# Substitutions in a nanobody against ribosomal protein eL27

The target is eL27, a protein of the large ribosomal subunit, from Pyrobotrys stellatus.

Target sequence: MVKFLKSGKVVVVLSGRFAGKKAVIVRNFDDGTSSRPYGHALVVGLQKEPRKVTKRQSQKKQAKKSTLKTFIKTVNYNHLMPTRYTLDVDFKGVAAEAQENPTKKVEARKECKKLLEEKFKTGKNRWFFTKLRF

Starting nanobody sequence: EVQLLESGGGEVQPGGSLRLSCAASGFPISDYWMSWYRQAPGKQREWVSTIDDEGSTYYAESVKGRFTISRDNAKNTLYLQMSSLRAEDTAVYYCATIIDDDDDDEDAVQELYWGQGTLVTVKP

Co-folded model of the target and the binder:
């Protein structure tokens, strides 16, 4: 259903090298595009989840454990598992760069990493940042 | 403890119908998003349909209008009613869900469960 796979929806990727990883839809293409004539989405996901952080830990240890690794991928809707969760992060500038210029993908991944690390440090959206046993 | 057991697969003529069942144990299906997936020979597993915890249903474009997902909470069983079957619907069909067992504080556990699958063959 097109309206349930929209920007901000948290999904699990089911195929490719990121199978089993959680991601958030940044932009959806419900009617496809000329190069991809099927429903698909640009997703930003967690390749490596951050570790649990507690207030007892030093600031250095908290910063180290708060790091994560991201990926950006275009995925056919049929290879996603939808979840009931959403993540409210604005990736629009990052998504545009990733689509139009492959050499900018590294910069886009770094920006996505920064945005998601900031979100993780708020303590919100724990479900998204928890490792899924696949 | 958590188990998903699919049944109801078989051979069918083009245009025919089948009803698949997924008997769940170890958790109440009414509390979770439940999904059907399928995997054709030589292809990757693909999403077919989802029913959420409020009873809303969602379908892949390729099956919309032909397949109906439903559940019976008293029997803890998920269903997929398939009609107007085509050769391209031939696949092993799986039910799946993600289950959380975190009670607020310690280590959250999230796990994706799959059944063993049931084969649907639509004759050429």
């Amino acid at each position: 259903m097109v309206k349930f796979l929209k920007s901000g929806k948290v999904v699990v990727v089911l195929s490719g090298r990121f199978a089993g990883k959680k991601a958030v839809i940044v932009r959806n293409f419900d009617d496809g595009t000329s190069s991809r004539p099927y429903g698909h989405a640009l997703v930003v996901g967690l390749q490596k989840e951050p570790r649990k952080v507690t207030k007892r830990q030093s600031q250095k240890k908290q910063a180290k454990k708060s790091t994560l690794k991201t990926f950006i991928k275009t995925v056919n809707y049929n290879h996603l598992m939808p979840t009931r969760y959403t993540l409210d992060v604005d990736f629009k500038g990052v998504a545009a760069e990733a689509q139009e210029n492959p050499t900018k993908k590294v910069e886009a991944r770094k920006e996505c990493k920064k945005l998601l690390e900031e979100k993780f440090k708020t303590g919100k959206n724990r479900w998204f940042f928890t490792k899924l046993r696949f | 403890e958590v188990q998903l057991l699919e049944s109801g697969g078989g051979e069918v003529q083009p245009g025919g119908s089948l009803r698949l069942s997924c008997a769940a144990s170890g958790f109440p299906i009414s509390d979770y998003w439940m999904s059907w997936y399928r995997q054709a020979p030589g292809k990757q597993r693909e999403w077919v349909s989802t029913i959420d915890d409020e009873g809303s249903t969602y379908y892949a474009e390729s099956v919309k209008g032909r397949f109906t997902i439903s559940r019976d909470n008293a029997k803890n069983t998920l269903y997929l009613q398939m009609s107007s079957l085509r050769a391209e619907d031939t696949a092993v069909y799986y039910c799946a869900t993600i289950i959380d067992d975190d009670d607020d504080d310690e280590d959250a556990v999230q796990e994706l469960y799959w059944g063993q699958g049931t084969l649907v063959t639509v004759k050429p």

The target site combines hydrophobic residues, including Phe4, Leu14, Met81 and Leu132, with the basic Arg84 and Arg133. The binder meets it with framework residues and all three CDR loops. Numbering is sequential along each chain and follows no antibody scheme. All structures and binding outcomes here come from computation, and none is measured.

## Mutant 1

Three substitutions enter together: Trp33 to Tyr in CDR1, and Ala108 to Pro and Glu111 to Thr in CDR3. Trp33 rests against target Phe4, Pro82, Thr83 and Arg84, Ala108 grazes target Arg126 and Thr130, and Glu111 lies against target Arg133. The combination is predicted to improve binding and becomes the current lead.

Tyr33 exchanges the Phe4 contact for a hydrogen bond to target Lys9. Pro108 meets target Arg126 and Trp127 and makes a backbone hydrogen bond to Thr130, while Thr111 stays against Arg133. The new hydroxyl and a proline-stiffened loop may outweigh losses such as binder Asp53's salt bridge to Arg84, but the contributions cannot be separated.

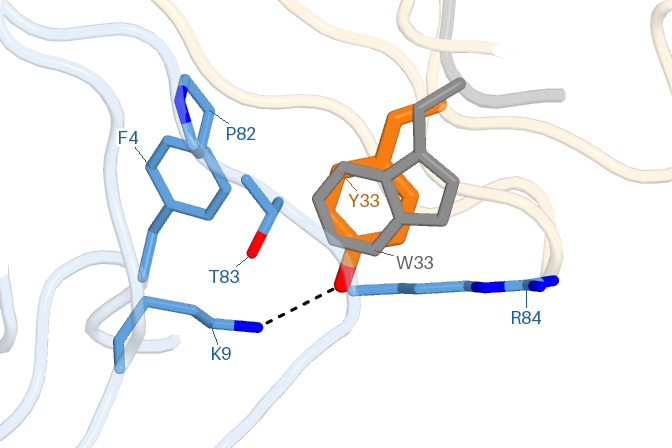
Trp33 to Tyr, with the old side chain gray, the new one orange, and target Phe4, Lys9, Pro82, Thr83 and Arg84 blue. Dashes in these pictures mark polar contacts in a single prediction; the text goes by what most predictions agree on, which may be fewer bonds.

## Mutant 2

CDR3 takes Ile98 to Val, Glu106 to Asp and Thr111 to Gly. The old residues contact target Met81, Lys52 and Arg133, respectively. Compared with the current lead, this set produces far looser predicted binding and is dropped.

Val98 touches target Val12, Met81 and Thr83, Asp106 moves its salt bridge to target Arg126, and Gly111 makes little contact. Framework Trp47 also loses its backbone pairing with target Asn78. Glycine may make the loop too flexible, though no single substitution is isolated.

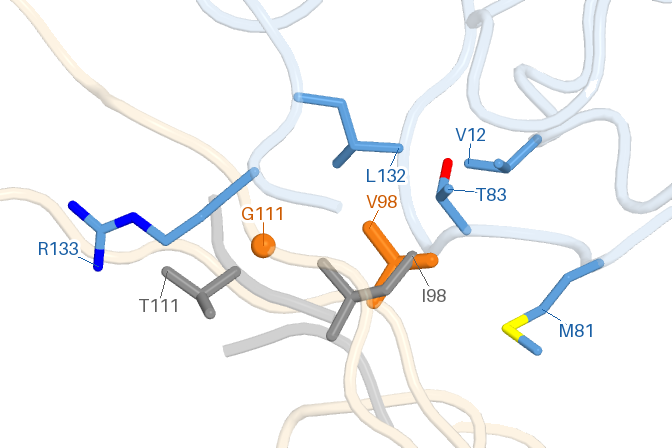
Ile98 to Val and Thr111 to Gly, with target Val12, Met81, Thr83, Leu132 and Arg133.

## Mutant 3

Leu112 to Trp enlarges a CDR3 residue that nestles against target Met81, Leu132 and Phe134 and pairs backbones with Arg133. The predicted consequence is much worse binding, so leucine stays.

Trp112 keeps those contacts and adds target Val12, Leu14 and Gly20, but binder Tyr33 and Tyr37 lose their hydrogen bonds to target Lys9 and Leu80. The bulky indole probably pushes the rest of the interface out of position.

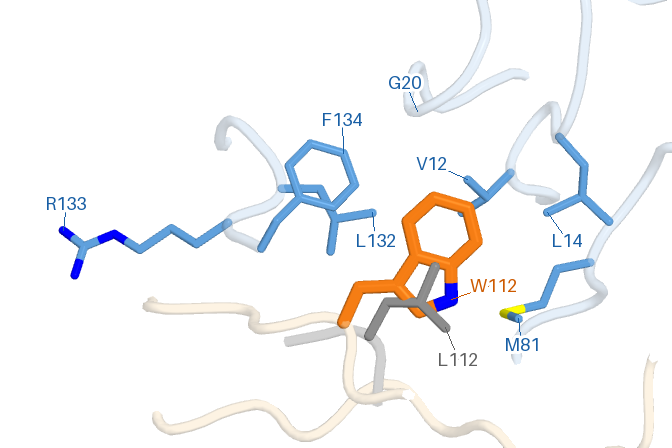
Leu112 to Trp, among target Val12, Leu14, Met81, Leu132 and Phe134.

## Mutant 4

Val109 to Glu puts an acid where CDR3 leans on target Arg133. Carrying it, the binder is predicted to bind worse than the current lead, which keeps valine.

Glu109 forms a salt bridge with Arg133, while neighboring Pro108 loses its packing against target Arg126 and Trp127. The charge pair seems to gain too little to cover that loss.

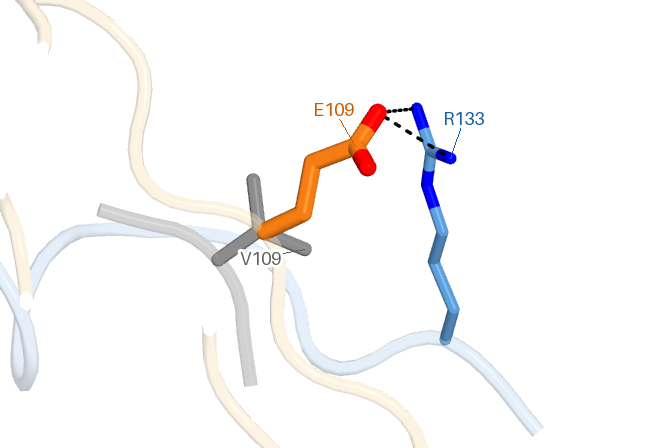
Val109 to Glu, beside target Arg133.

## Mutant 5

Ile98 to Val now comes alone, at the CDR3 position touching target Met81. When it is modeled, the complex is stabilized, and this mutant becomes the current lead.

Val98 contacts target Thr83, binder Ala96 meets Met81, and binder Asp31 and Tyr32 engage target Arg84. Removing one carbon may let the surfaces settle together. This suggests that mutant 2 suffers from its other substitutions or from the combination.

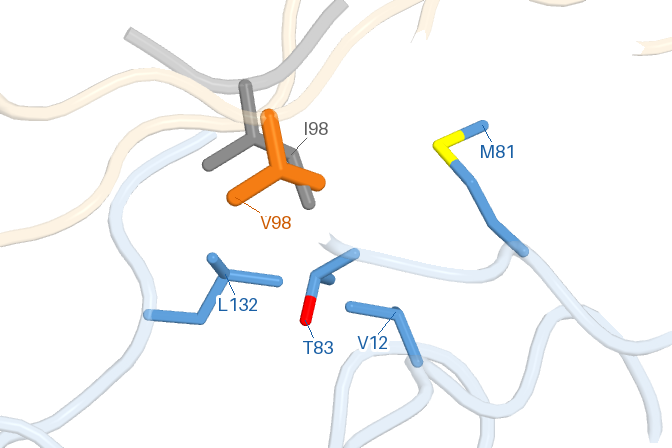
Ile98 to Val, with target Val12, Met81, Thr83 and Leu132.

## Mutant 6

Consider Asp101 to Glu, Glu106 to Tyr and Thr111 to Gln, all in CDR3. Asp101 and Glu106 form salt bridges with target Arg133 and Lys52, respectively, and Thr111 touches Arg133. The set probably worsens predicted binding and is not kept.

Glu101 and Gln111 preserve their contacts, but Tyr106 only brushes target Arg126. The lost salt bridge could matter, as could the lost hydrogen bond between binder Pro108 and target Thr130.

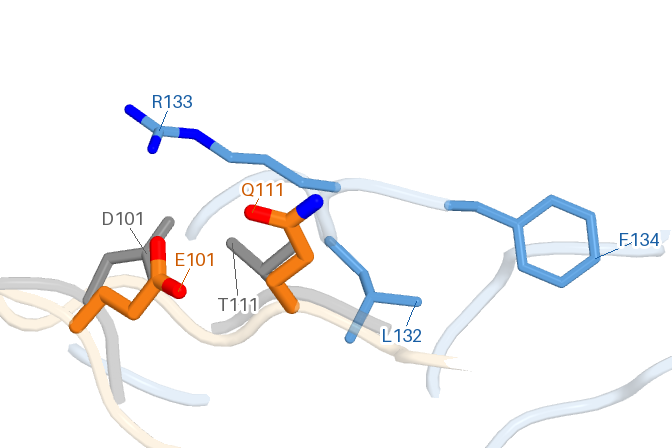
Thr111 to Gln and Asp101 to Glu, with target Leu132, Arg133 and Phe134.

## Mutant 7

Asp101 to Ser removes the CDR3 acid paired with target Arg133. Compared with the current lead, it produces roughly equivalent predicted binding and is not adopted.

Ser101 has no lasting target contact, and binder Glu106 also loses its bridge to target Lys52. These charge pairs appear to contribute little, perhaps because water competes for them.

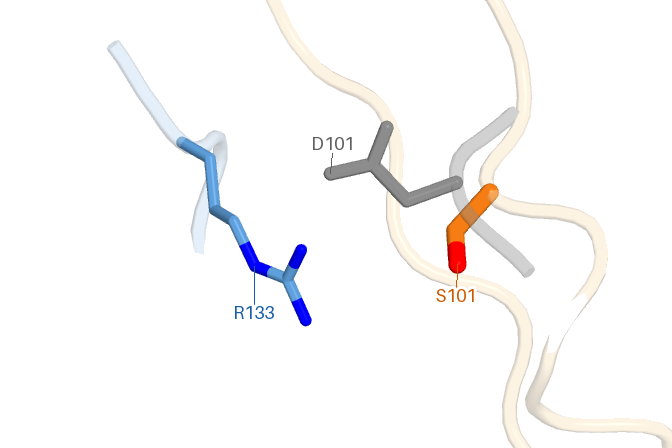
Asp101 to Ser, with target Arg133.

## Mutant 8

Asp107 to Tyr changes a CDR3 residue that only skims target Lys52, Arg126 and Thr130. Predicted binding improves, and the substitution joins the current lead.

Tyr107 lies against all three and target Phe120, and hydrogen-bonds to the backbone of target Val53. Binder Asp104 takes over the Lys52 salt bridge from Glu106. The ring likely fills an underused patch, where the long stems of lysine and arginine offer nonpolar surface.

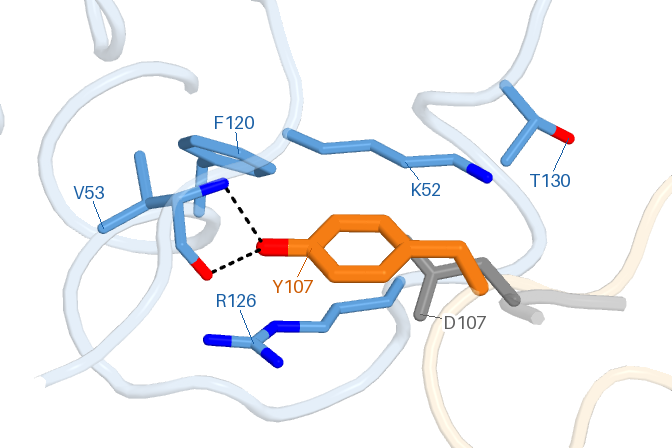
Asp107 to Tyr, with target Lys52, Val53, Phe120, Arg126 and Thr130.

## Mutant 9

Tyr59 to Trp alters a CDR2 residue without consistent target contact. With it, the binder is expected to bind much like the current lead, so tyrosine remains.

Trp59 scarcely reaches target Met1, suggesting a position too peripheral for a larger ring to help.

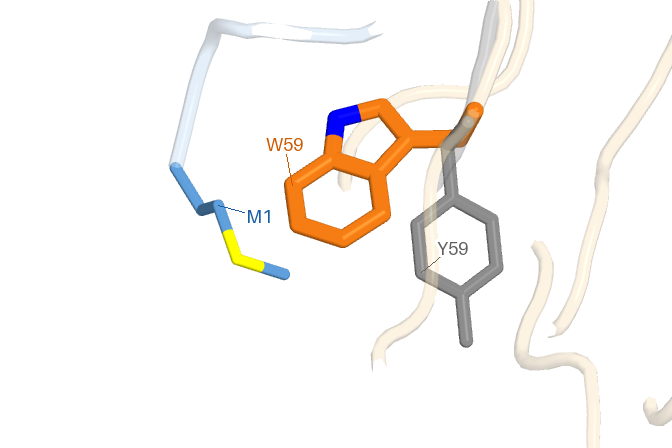
Tyr59 to Trp, with target Met1.

## Mutant 10

Thr111 to Gln is tested alone, where CDR3 rests on target Arg133. The modeled complex is about as stable as before, and the current lead stands.

Gln111 keeps that contact, as glutamate and threonine do, so the position seems to accept several polar side chains. Glutamine alone is unlikely to explain mutant 6.

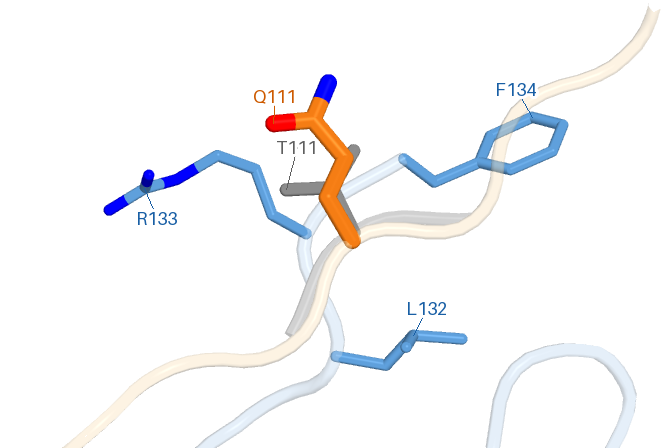
Thr111 to Gln, with target Leu132, Arg133 and Phe134.

## Mutant 11

Consider Tyr32 to Glu in CDR1, with Tyr107 to Val and Gln110 to Glu in CDR3. Tyr32 touches target Arg84, Tyr107 occupies the patch around target Phe120, and Gln110 contacts target Tyr85 and hydrogen-bonds to Lys22 and the Arg133 backbone. Predicted binding worsens greatly, and the set is discarded.

The binder cannot be placed reliably, so no new contacts explain the result. Removing two aromatic rings while adding two charges is plausibly costly, but the blame cannot be divided.

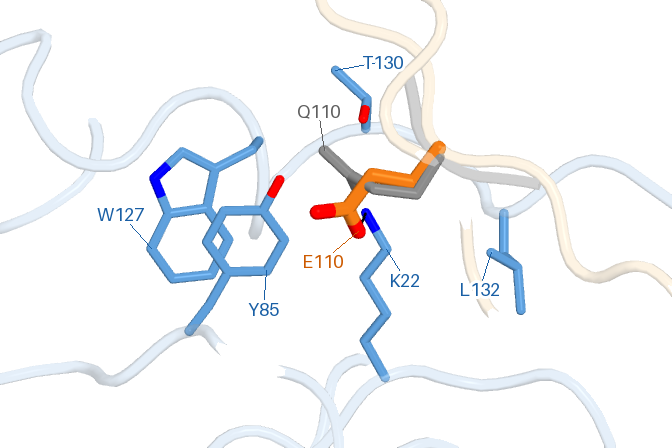
Gln110 to Glu, with target Lys22, Tyr85, Trp127, Thr130 and Leu132.

## Mutant 12

Val109 to Glu returns, now in a binder carrying Val98 and Tyr107, where Val109 touches target Thr130 and Arg133. Against the current lead, it gives about equal predicted binding and is not retained.

Glu109 keeps both contacts and again bridges to Arg133. This time binder Pro108 loses no packing, which may explain the milder outcome. In neither background does the substitution bring a predicted gain.

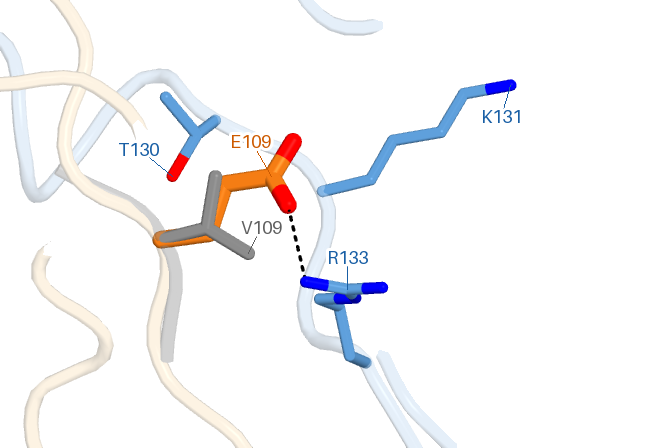
Val109 to Glu, with target Thr130, Lys131 and Arg133.

## Mutant 13

Asp31 to Tyr replaces a CDR1 residue whose backbone hydrogen-bonds to target Arg84. Predicted binding holds about level, and the current lead is unchanged.

Tyr31 makes the same bond, which presumably depends little on the side chain.

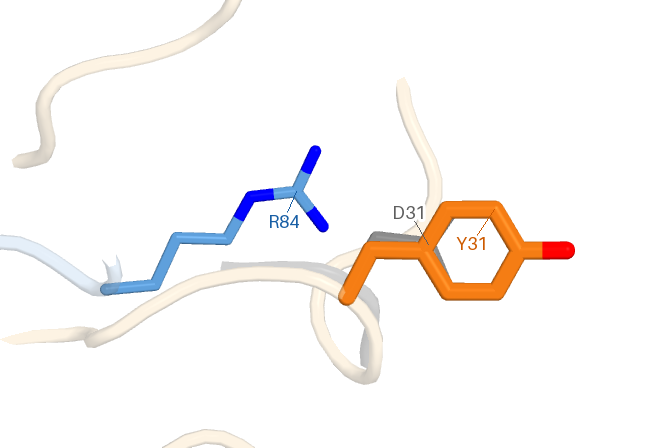
Asp31 to Tyr, with target Arg84.

## Mutant 14

Tyr33 to Gln replaces the CDR1 residue that hydrogen-bonds to target Lys9 and covers Pro82, Thr83 and Arg84. Carrying glutamine, the binder is predicted to bind far worse than the current lead, so tyrosine stays.

No dependable binding arrangement emerges. Since both tryptophan and tyrosine cover this patch, a broad aromatic face is probably what glutamine lacks.

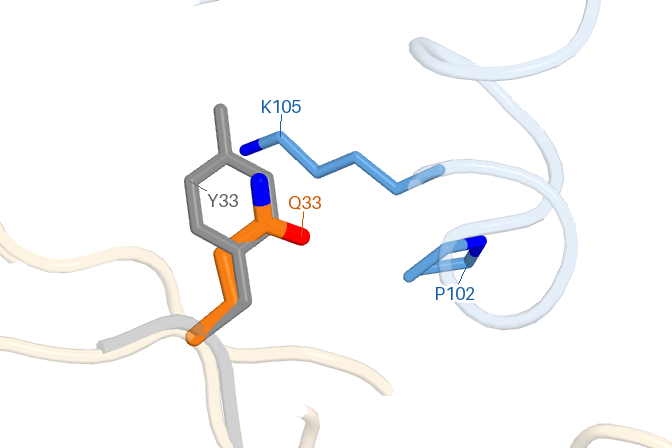
Tyr33 to Gln, with the old binder overlaid on the new pose and target Pro102 and Lys105 drawn.

## The resulting design

The best design is mutant 8, carrying Trp33 to Tyr, Ile98 to Val, Asp107 to Tyr, Ala108 to Pro and Glu111 to Thr. It is predicted to bind far better than the starting nanobody, with a confidently modeled interface.

Final sequence: EVQLLESGGGEVQPGGSLRLSCAASGFPISDYYMSWYRQAPGKQREWVSTIDDEGSTYYAESVKGRFTISRDNAKNTLYLQMSSLRAEDTAVYYCATVIDDDDDDEYPVQTLYWGQGTLVTVKP

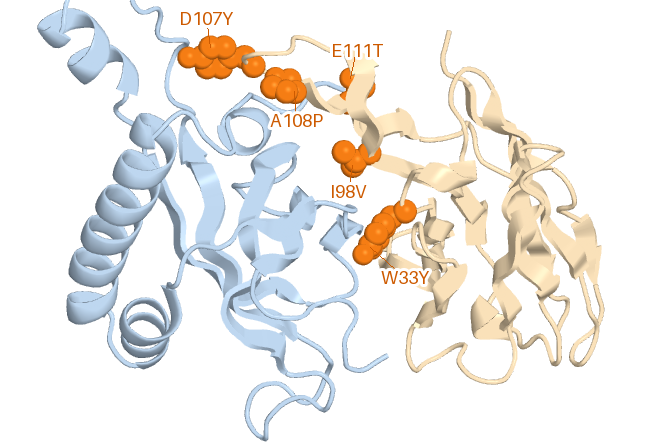
The whole final complex, with the target pale blue, the binder pale orange and the substituted side chains as orange spheres.

The predictions favor an aromatic residue at binder position 33, over target Pro82 to Arg84, and tyrosine at 107, beside target Phe120. Near target Met81 they favor modest aliphatic side chains, valine at 98 and leucine at 112. Binder Gln110 and Leu112 pair backbones with target Arg133, with Pro108 and a polar residue at 111 possibly steadying that stretch. Framework Tyr37, Trp47 and Trp114 supply further packing, though their importance is untested.

The predictions argue against extra bulk at 112, loss of the ring at 33 and, less certainly, glycine at 111. Although the site is basic, an added acid at 109 brings no predicted gain, nor do new rings at 31 or 59. What this target appears to reward is close packing that leaves the surrounding hydrogen bonds intact.